# Tuning a minibinder against a DUF479 protein

At the end of one target helix sits an arginine that both hydrogen-bonds to the binder's backbone and lies against a tyrosine ring. The target is a DUF479 domain-containing protein from Thiotrichales, possibly just one domain of it, and the binder is a helical 65-residue miniprotein. All structures and effects described here come from computation, with no experiment behind them.

Target: MNWLAHLHIASVVDADRTGSLLPDIVNPSNLALFTPAQQHAIKLHQAIDHFTDRHPVVQRSKTYISPPYTRFAGVLVDIFYDYCLSYHWHNYTQQPLDAFIRDIHNELKRQIPELPSSGQNVVQRMIEQQWLNTYSTHEGIQQSLGRIAQRMKRPVELAAAVELLQQHETAFMLDFQEFYPALLRHIREQ

Starting binder: MRYFLDLLDNRNFEEFLFHAEELLNHPAITESGADALRRFRRLYVHGGSPDEEDIEELEEVVRSL

Computed backbone of the complex, before any changes:
Amino acid sequence: MNWLAHLHIASVVDADRTGSLLPDIVNPSNLALFTPAQQHAIKLHQAIDHFTDRHPVVQRSKTYISPPYTRFAGVLVDIFYDYCLSYHWHNYTQQPLDAFIRDIHNELKRQIPELPSSGQNVVQRMIEQQWLNTYSTHEGIQQSLGRIAQRMKRPVELAAAVELLQQHETAFMLDFQEFYPALLRHIREQ
Amino acid sequence: MRYFLDLLDNRNFEEFLFHAEELLNHPAITESGADALRRFRRLYVHGGSPDEEDIEELEEVVRSL
């Protein structure tokens, strides 16, 4: 799952929300460096990704990702599922999405000084460029994919991959609506 | 697998990223190895870079495949 989904699930199960992003920002291997709440959130993040990557519905969604984007199917489906989550947001929580994201940004701003410098830069860009807000629209996704493409030497136009979301939007939405309740049920049963 | 170790030794993360999905789909991948690869991929595509501890873990993942 991508970052909006990780944050939402942490909120649903009353886990440390900013701690749920730590495995993507810092090396989590030395658990002694983290509070018990952060250790729990790290394990939650890993459990979410383990269940997601092996799930037959997620594997089906990856089949919509055609060449030349096949090597990025995991990245694309994760981002497209954050789009589906934002579209269906009111089905899963009462707090408005913009208020949720604003609260998250404030929590992250308070924790930035405690991160390694590489993690500080990533979190700073996420807040400044409104990545959580931009996943809610096709235009915002296209801009985000354009930024990701700048990290690659090979000529892959990831920004154009938003066309796969446009072409398969109903299928991605149906897959997400099947998958996300199963993920939430799995996490609650742990 | 020597090719992927050479990429990491040379800090060629742009090329290593291109293979991340393939390595995640490898039949011998462990859950901890998959976690290290997913962390690298998300960190790197978002403008971060792996530190020395991350690189050592990625090397261990590659050696285990």
């Amino acid at each position: 799952m991508n970052w909006l989904a990780h944050l939402h699930i942490a909120s649903v199960v009353d886990a440390d929300r900013t701690g749920s992003l730590l495995p993507d920002i810092v090396n989590p291997s030395n658990l002694a460096l983290f509070t018990p709440a952060q250790q729990h959130a790290i394990k939650l993040h890993q459990a979410i990704d383990h269940f997601t990557d092996r799930h037959p519905v997620v594997q089906r969604s990856k089949t919509y990702i055609s060449p030349p984007y096949t090597r990025f199917a995991g990245v694309l489906v994760d981002i497209f599922y954050d789009y589906c989550l934002s579209y269906h947001w009111h089905n899963y929580t009462q707090q408005p999405l913009d208020a949720f994201i604003r609260d998250i940004h404030n929590e992250l701003k308070r924790q930035i000084p405690e991160l390694p410098s590489s993690g500080q830069n990533v979190v700073q860009r996420m807040i400044e460029q409104q990545w959580l807000n931009t996943y809610s629209t096709h235009e915002g996704i296209q801009q985000s994919l354009g930024r990701i493409a700048q990290r690659m030497k090979r000529p892959v136009e990831l920004a154009a991959a938003v066309e796969l979301l446009q072409q398969h939007e109903t299928a991605f939405m149906l897959d997400f609506q099947e998958f996300y309740p199963a993920l939430l049920r799995h996490i609650r049963e742990q | 697998m020597r090719y992927f170790l050479d990429l990491l030794d040379n800090r060629n993360f742009e090329e290593f990223l291109f293979h991340a999905e393939e390595l995640l789909n490898h039949p011998a991948i462990t859950e901890s190895g998959a976690d290290a690869l997913r962390r690298f991929r998300r960190l790197y595509v978002h403008g971060g870079s792996p530190d020395e501890e991350d690189i050592e873990e990625l090397e261990e993942v590659v050696r285990s495949l």

Every substitution is in the binder. Each mutant is built on and compared with the baseline, the best design so far.

## 1. p.Tyr44Asp and p.Glu53Ala

Tyr44, in the binder's third helix, rests against target Arg151, while Glu53, in the fourth, touches target Asn27. For this mutant, binding probably deteriorates sharply.

Asp44 keeps a backbone hydrogen bond to Arg151 but loses the packing, and Ala53 hardly reaches Asn27. An opposite charge may be a poor replacement for a ring beside this arginine, though either substitution could be responsible.

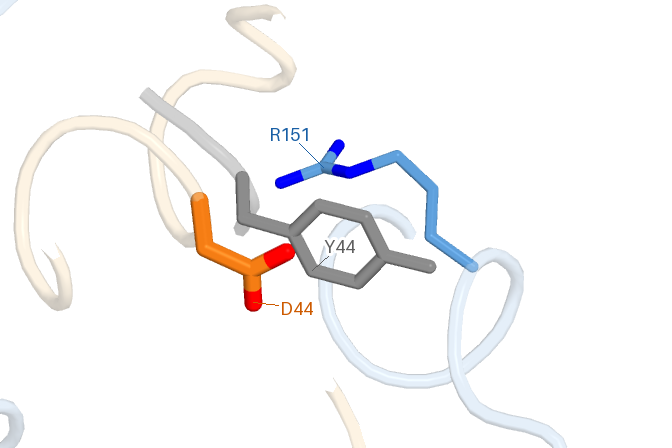
p.Tyr44Asp beside Arg151, with the old side chain gray, the new one orange and target residues blue. These views use one predicted model apiece and draw its polar contacts as dashes; the text counts only contacts that most of the models share.

## 2. p.Glu31Trp and p.Ser49Glu

Glu31, in the third helix, hydrogen-bonds to target His50 and pairs with target Arg54. The loop residue Ser49 only grazes target Arg151. Edited this way, the binder is predicted to bind about as strongly, so the baseline stays.

Trp31 lies against His50 without the polar bonds, and Glu49 remains peripheral. Binder Asp35 and Arg38 gain hydrogen bonds to His50, perhaps compensating.

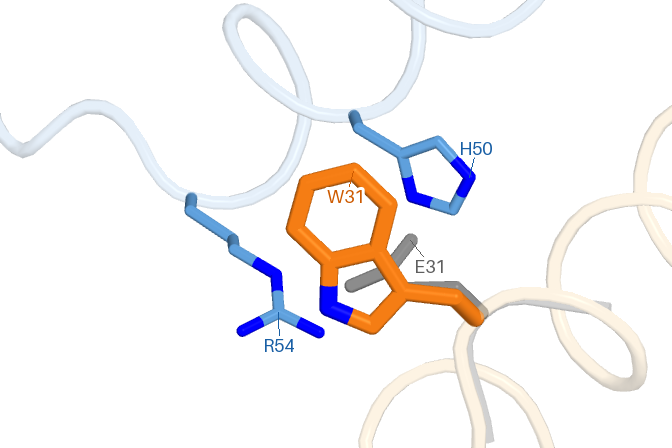
p.Glu31Trp with target His50 and Arg54.

## 3. p.Arg39Leu and p.Leu43Ile

In the third helix, Arg39 lies across target Pro23, Asn27 and Pro28, while Leu43 brushes target Asp24, Ile25 and Val122. Where these substitutions are made, predicted affinity plunges.

The mutant cannot be placed reliably on the target. Leucine may lack arginine's reach, and β-branched isoleucine suits helices less well, but both explanations are guesses.

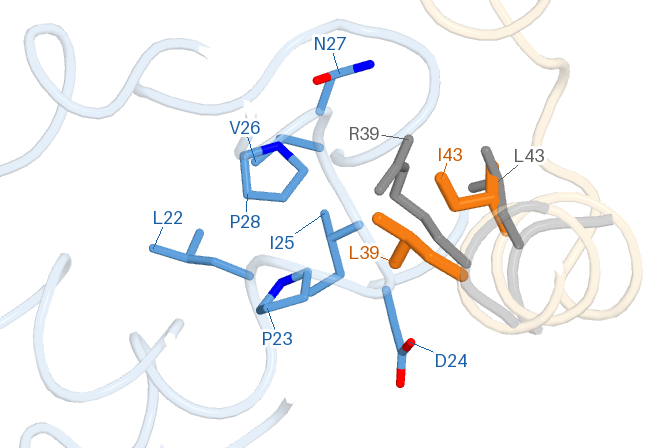
p.Arg39Leu and p.Leu43Ile overlaid on the baseline pose, along target Leu22 to Pro28.

## 4. p.Phe18Arg and p.Arg42Val

Phe18, in the second helix, nestles against target Arg71, Phe72 and Arg154. Arg42, in the third, forms salt bridges with target Asp24, Asp49 and Asp78 and hydrogen-bonds to His45 and the Met1 backbone. The thing to know about this pair is that it greatly weakens the modelled interaction.

No dependable binding geometry emerges. Both changes look costly: one puts positive charge among arginines, and the other removes it from among aspartates.

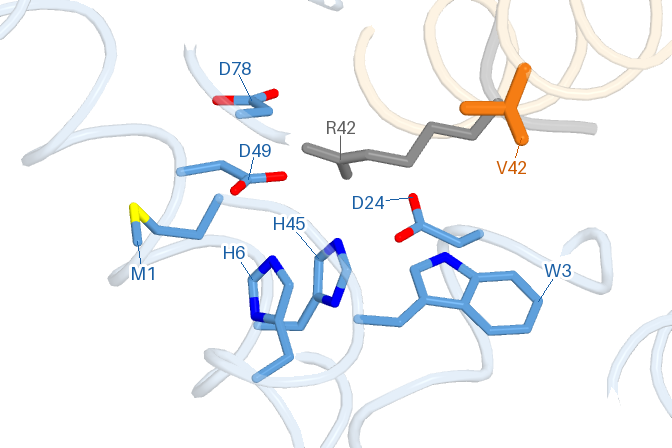
p.Arg42Val with target Met1, Asp24, His45, Asp49 and Asp78.

## 5. p.Glu14Ile and p.Arg42Lys

Glu14, in the second helix, touches target Lys153, and Arg42 occupies the target's aspartate cluster. Relative to the baseline, these substitutions make the predicted interaction much weaker.

Ile14 shifts to target Met152. Lys42 still reaches Met1, Asp24 and Asp49 but loses Asp78 and His45. Lysine's compact amine probably cannot span as many partners as arginine's broad guanidinium group, although Ile14 may share the blame.

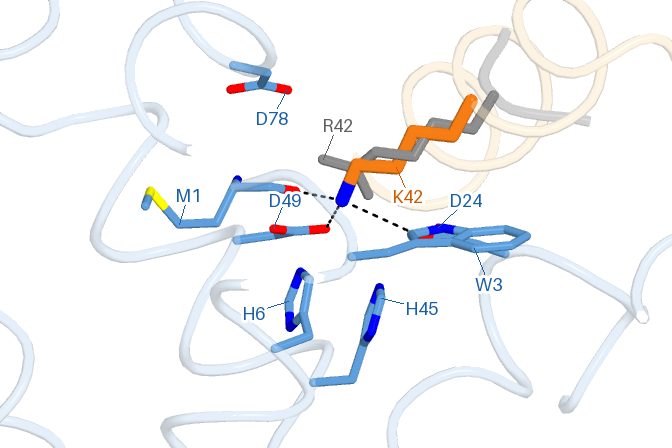
p.Arg42Lys with target Asp24, His45, Asp49 and Asp78.

## 6. p.Arg38Met and p.Leu43Glu

Arg38, in the third helix, lies against target Asp49 and forms a salt bridge with Asp53. Leu43 sits loosely by target Asp24. Here's the deal with this mutant: it is expected to bind far worse.

Met38 keeps the packing but loses the salt bridge, while Glu43 brings negative charge near Asp24. Both plausibly spoil the match with this acidic surface.

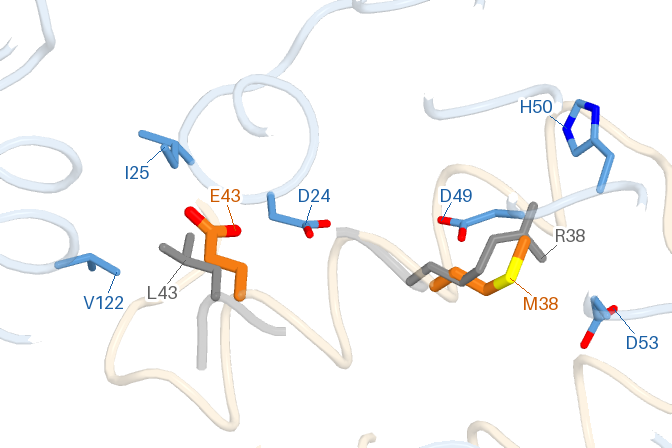
p.Arg38Met and p.Leu43Glu near target Asp24, Asp49 and Asp53.

## 7. p.Glu14Ser and p.Tyr44Phe

Glu14 contacts target Lys153, and Tyr44 contacts target Arg151. For this mutant, binding probably improves, and it becomes the baseline.

Ser14 hydrogen-bonds to the Lys153 backbone, Phe44 retains Arg151, and both now touch target Met152. Binder Arg41 also gains a salt bridge with target Asp78. The smaller side chains may allow closer seating, though their contributions cannot be separated.

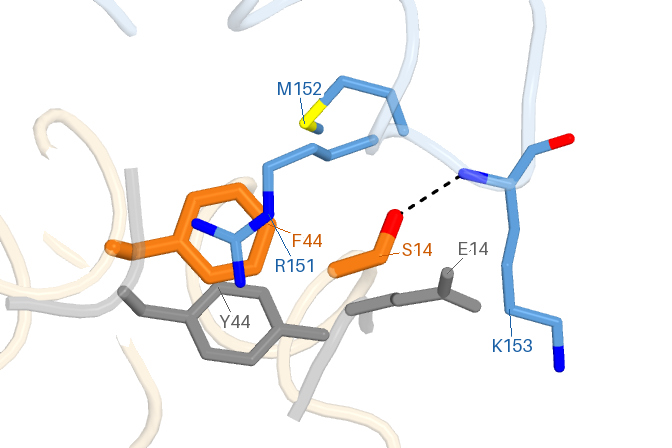
p.Glu14Ser and p.Tyr44Phe with target Arg151, Met152 and Lys153.

## 8. p.Glu31Trp and p.Gly48Trp

Glu31 engages target His50 and Arg54. Gly48, in the loop after the third helix, hydrogen-bonds through its backbone to target Arg151. With these substitutions, the binder is predicted to bind far less strongly.

Its position on the target becomes uncertain. Since Trp31 was tolerated in mutant 2, suspicion falls on Trp48, which may crowd the interface or distort a turn that needs glycine's flexibility.

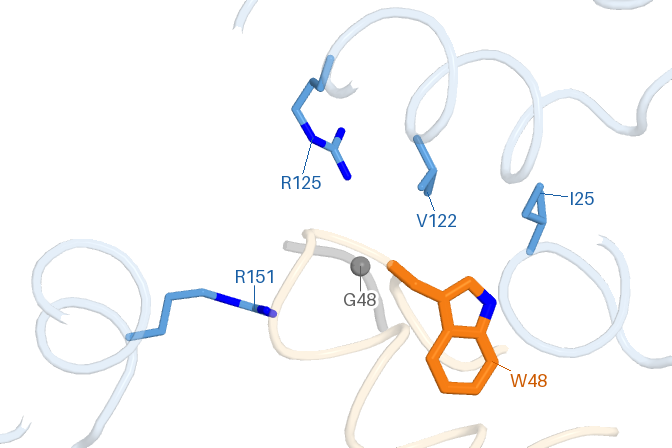
p.Gly48Trp overlaid on the baseline pose, near target Ile25, Val122, Arg125 and Arg151.

## 9. p.Arg42Leu and p.Gly47Glu

Arg42 bridges the target's aspartates, while the loop residue Gly47 only skirts target Arg125 and Arg151. Where both are replaced, computed affinity drops steeply.

No trustworthy complex results. Leucine cannot balance the aspartates' charge, which fits the earlier losses at position 42, but Glu47 might also disturb the loop.

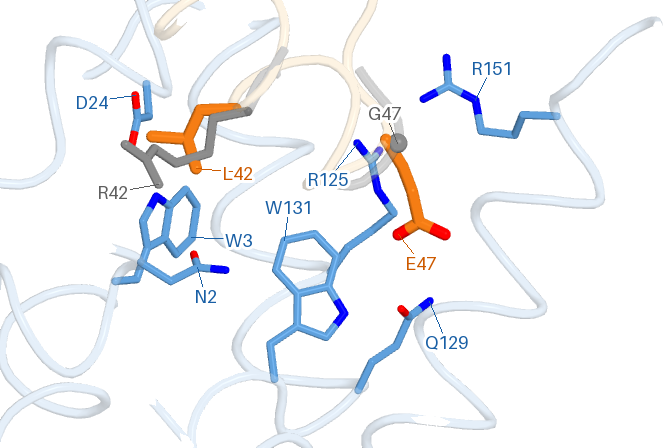
p.Arg42Leu and p.Gly47Glu overlaid on the baseline pose, near target Asp24, Arg125 and Arg151.

## 10. p.Ser14Phe and p.His46Met

Ser14 touches target Met152 and bonds to the Lys153 backbone. His46, ending the third helix, lies against target Trp3 and Trp131, and its backbone bonds to Arg125. This pair is predicted to weaken the interaction severely.

Phe14 keeps only Met152, and Met46 keeps the tryptophans but loses Arg125. Like isoleucine earlier, phenylalanine at 14 loses Lys153, suggesting that hydrophobic bulk fits poorly there. Methionine may also be a poorer partner for tryptophans than a ring.

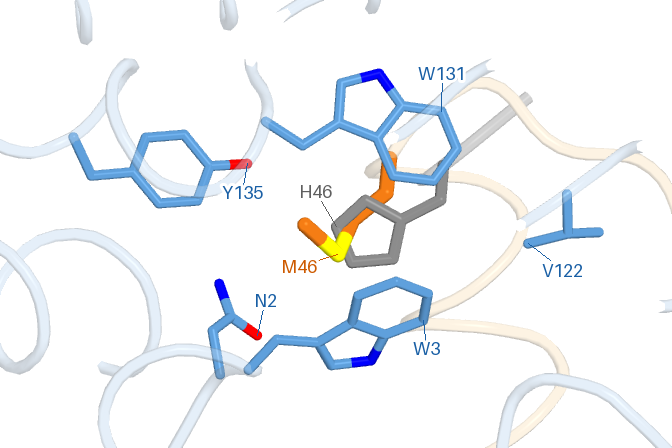
p.His46Met with target Trp3 and Trp131.

## 11. p.Glu15Gln and p.Arg39Ala

Glu15, in the second helix, forms a salt bridge with target Arg154, and Arg39 covers target Pro23, Asn27 and Pro28. Compared with the baseline, the modelled interaction is much weaker.

Gln15 offers Arg154 only a hydrogen bond, and Ala39 scarcely reaches the target. Lost charge pairing and lost packing could both matter. As in mutant 3, shortening Arg39 accompanies a large setback.

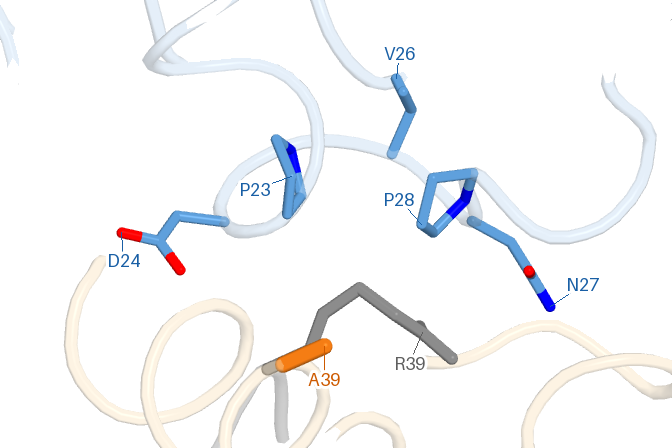
p.Arg39Ala beside target Pro23, Asn27 and Pro28.

## 12. p.Val45Ile and p.His46Phe

Val45, in the third helix, touches target Val75 and Ile148, and His46 meets target Trp3 and Trp131. The upshot is that this mutant is expected to bind about the same, leaving the baseline in place.

Both new side chains keep those partners, so similar shapes seem acceptable. Phe46 loses the backbone bond to target Arg125, making that bond an unlikely explanation for mutant 10.

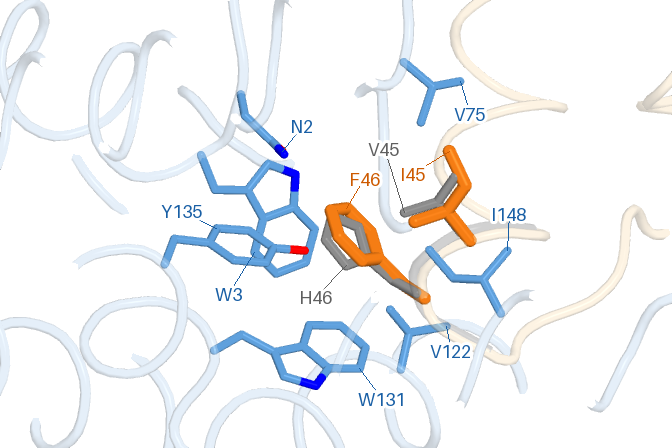
p.Val45Ile and p.His46Phe with target Trp3, Val75, Trp131 and Ile148.

## 13. p.Leu43Lys and p.Ser49Asn

Leu43 makes only glancing contact with target Asp24 and Arg151, as does Ser49 with Arg151. For this mutant, binding probably improves, and it is carried forward as the baseline.

Lys43 extends along target Asp24, Ile25 and Val26, while Asn49 hydrogen-bonds to Arg151. Either may help by putting a marginal position to work. Lysine's charge should suit the vicinity of Asp24, though no salt bridge appears.

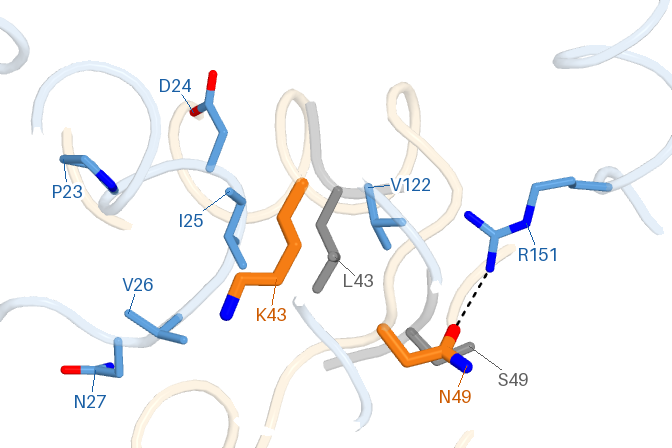
p.Leu43Lys and p.Ser49Asn with target Asp24, Ile25, Val26 and Arg151.

## 14. p.Lys43Glu and p.Glu57Gln

Lys43 runs along target Asp24 to Val26. Glu57, in the fourth helix, is at this stage only loosely near target Asn27 and Ser29. Edited this way, the binder is predicted to bind less strongly.

Gln57 gains a hydrogen bond to Asn27, but Glu43 withdraws from the stretch that lysine covered. Repulsion from Asp24 is a likely cause, consistent with mutant 6.

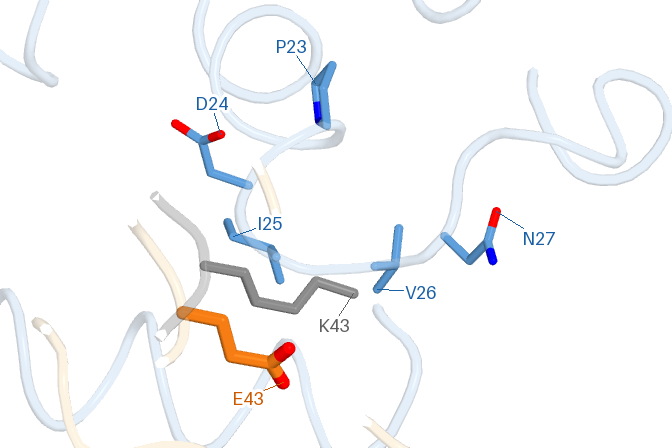
p.Lys43Glu beside target Pro23 to Asn27.

## 15. p.Leu17Phe and p.Phe18Tyr

In the second helix, Leu17 touches target Phe72 and Met152. Phe18 meets both, along with target Arg71 and Arg154. Where these substitutions are made, predicted affinity climbs, giving a new baseline.

Phe17 additionally reaches target Val75 and Ile148, while Tyr18 preserves the packing and adds hydrogen bonds to both arginines. The larger ring probably fills the hydrophobic patch better, and the hydroxyl suits its polar rim. Neither is tested alone.

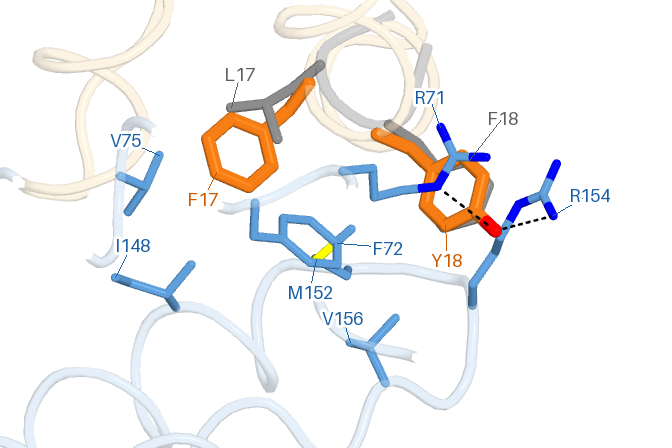
p.Leu17Phe and p.Phe18Tyr with target Arg71, Phe72, Val75, Ile148, Met152 and Arg154.

## 16. p.Asn12Asp and p.Val45Ala

The loop residue Asn12 just brushes target Lys153, and Val45 contacts target Val75 and Ile148. This pair leaves the predicted interaction essentially alone and is not kept.

Asp12 gains a salt bridge with Lys153, while Ala45 loses Val75. The effects may cancel, or both may be small.

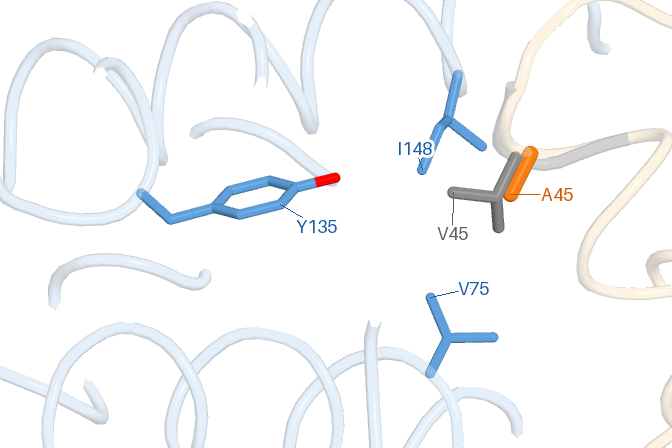
p.Val45Ala with target Val75 and Ile148.

## 17. p.Glu31Asp and p.Val45Ala

Glu31 engages target His50 and Arg54, and Val45 again touches target Val75 and Ile148. Relative to the baseline, the modelled interaction is neither stronger nor weaker, so the baseline stands.

Asp31 keeps the Arg54 salt bridge but loses the His50 hydrogen bond, and Ala45 retains only Ile148. Together with earlier mutants, this suggests that both positions are forgiving.

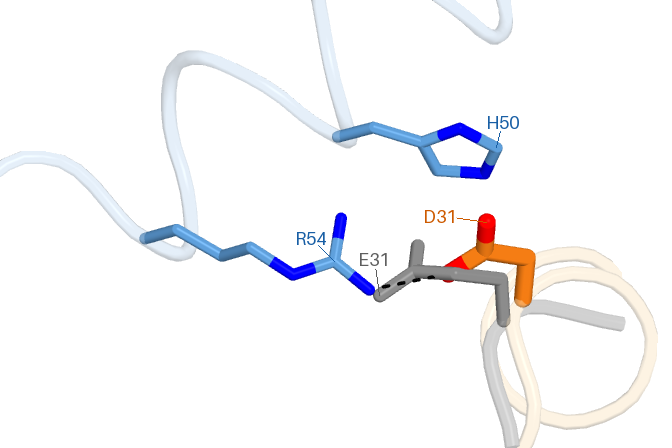
p.Glu31Asp with target His50 and Arg54.

## What this target wants

The best design is mutant 15, which accumulates p.Glu14Ser, p.Leu17Phe, p.Phe18Tyr, p.Leu43Lys, p.Tyr44Phe and p.Ser49Asn. It is predicted to bind far better than the starting binder, with a confidently modelled interface.

Final binder: MRYFLDLLDNRNFSEFFYHAEELLNHPAITESGADALRRFRRKFVHGGNPDEEDIEELEEVVRSL

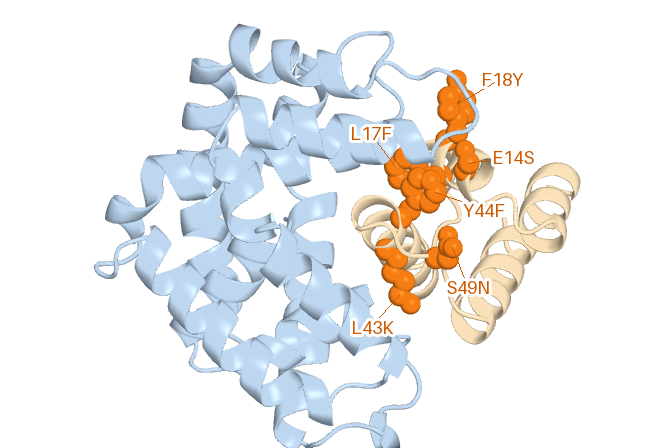
The final complex, with the target pale blue, the binder pale orange and the side chains that differ from the start as orange spheres.

Because substitutions come in pairs, lessons about single positions are inferences. The predictions favor long, positive side chains on the binder's third helix: Arg42 within the target's Asp24, Asp49 and Asp78 cluster, Arg38 by Asp53, Arg41 by Asp78, Arg39 over Pro23 and Pro28, and Lys43 along Asp24 to Val26.

They also favor aromatic rings at binder positions 17, 18 and 44, against the target's Phe72, Met152 and neighboring arginines, and a ring at 46 against its tryptophans. Around these, the preferred polar residues are a small Ser14 at the target's Lys153 backbone, Glu15 at its Arg154 and Asn49 at its Arg151. Binder positions 31 and 45 tolerate variation.

The predictions argue against replacing binder Arg42, even with lysine, and against shortening Arg39. They likewise disfavor acids at 43 or 44, positive charge at 18, hydrophobic bulk at 14 and large side chains in place of Gly47 or Gly48.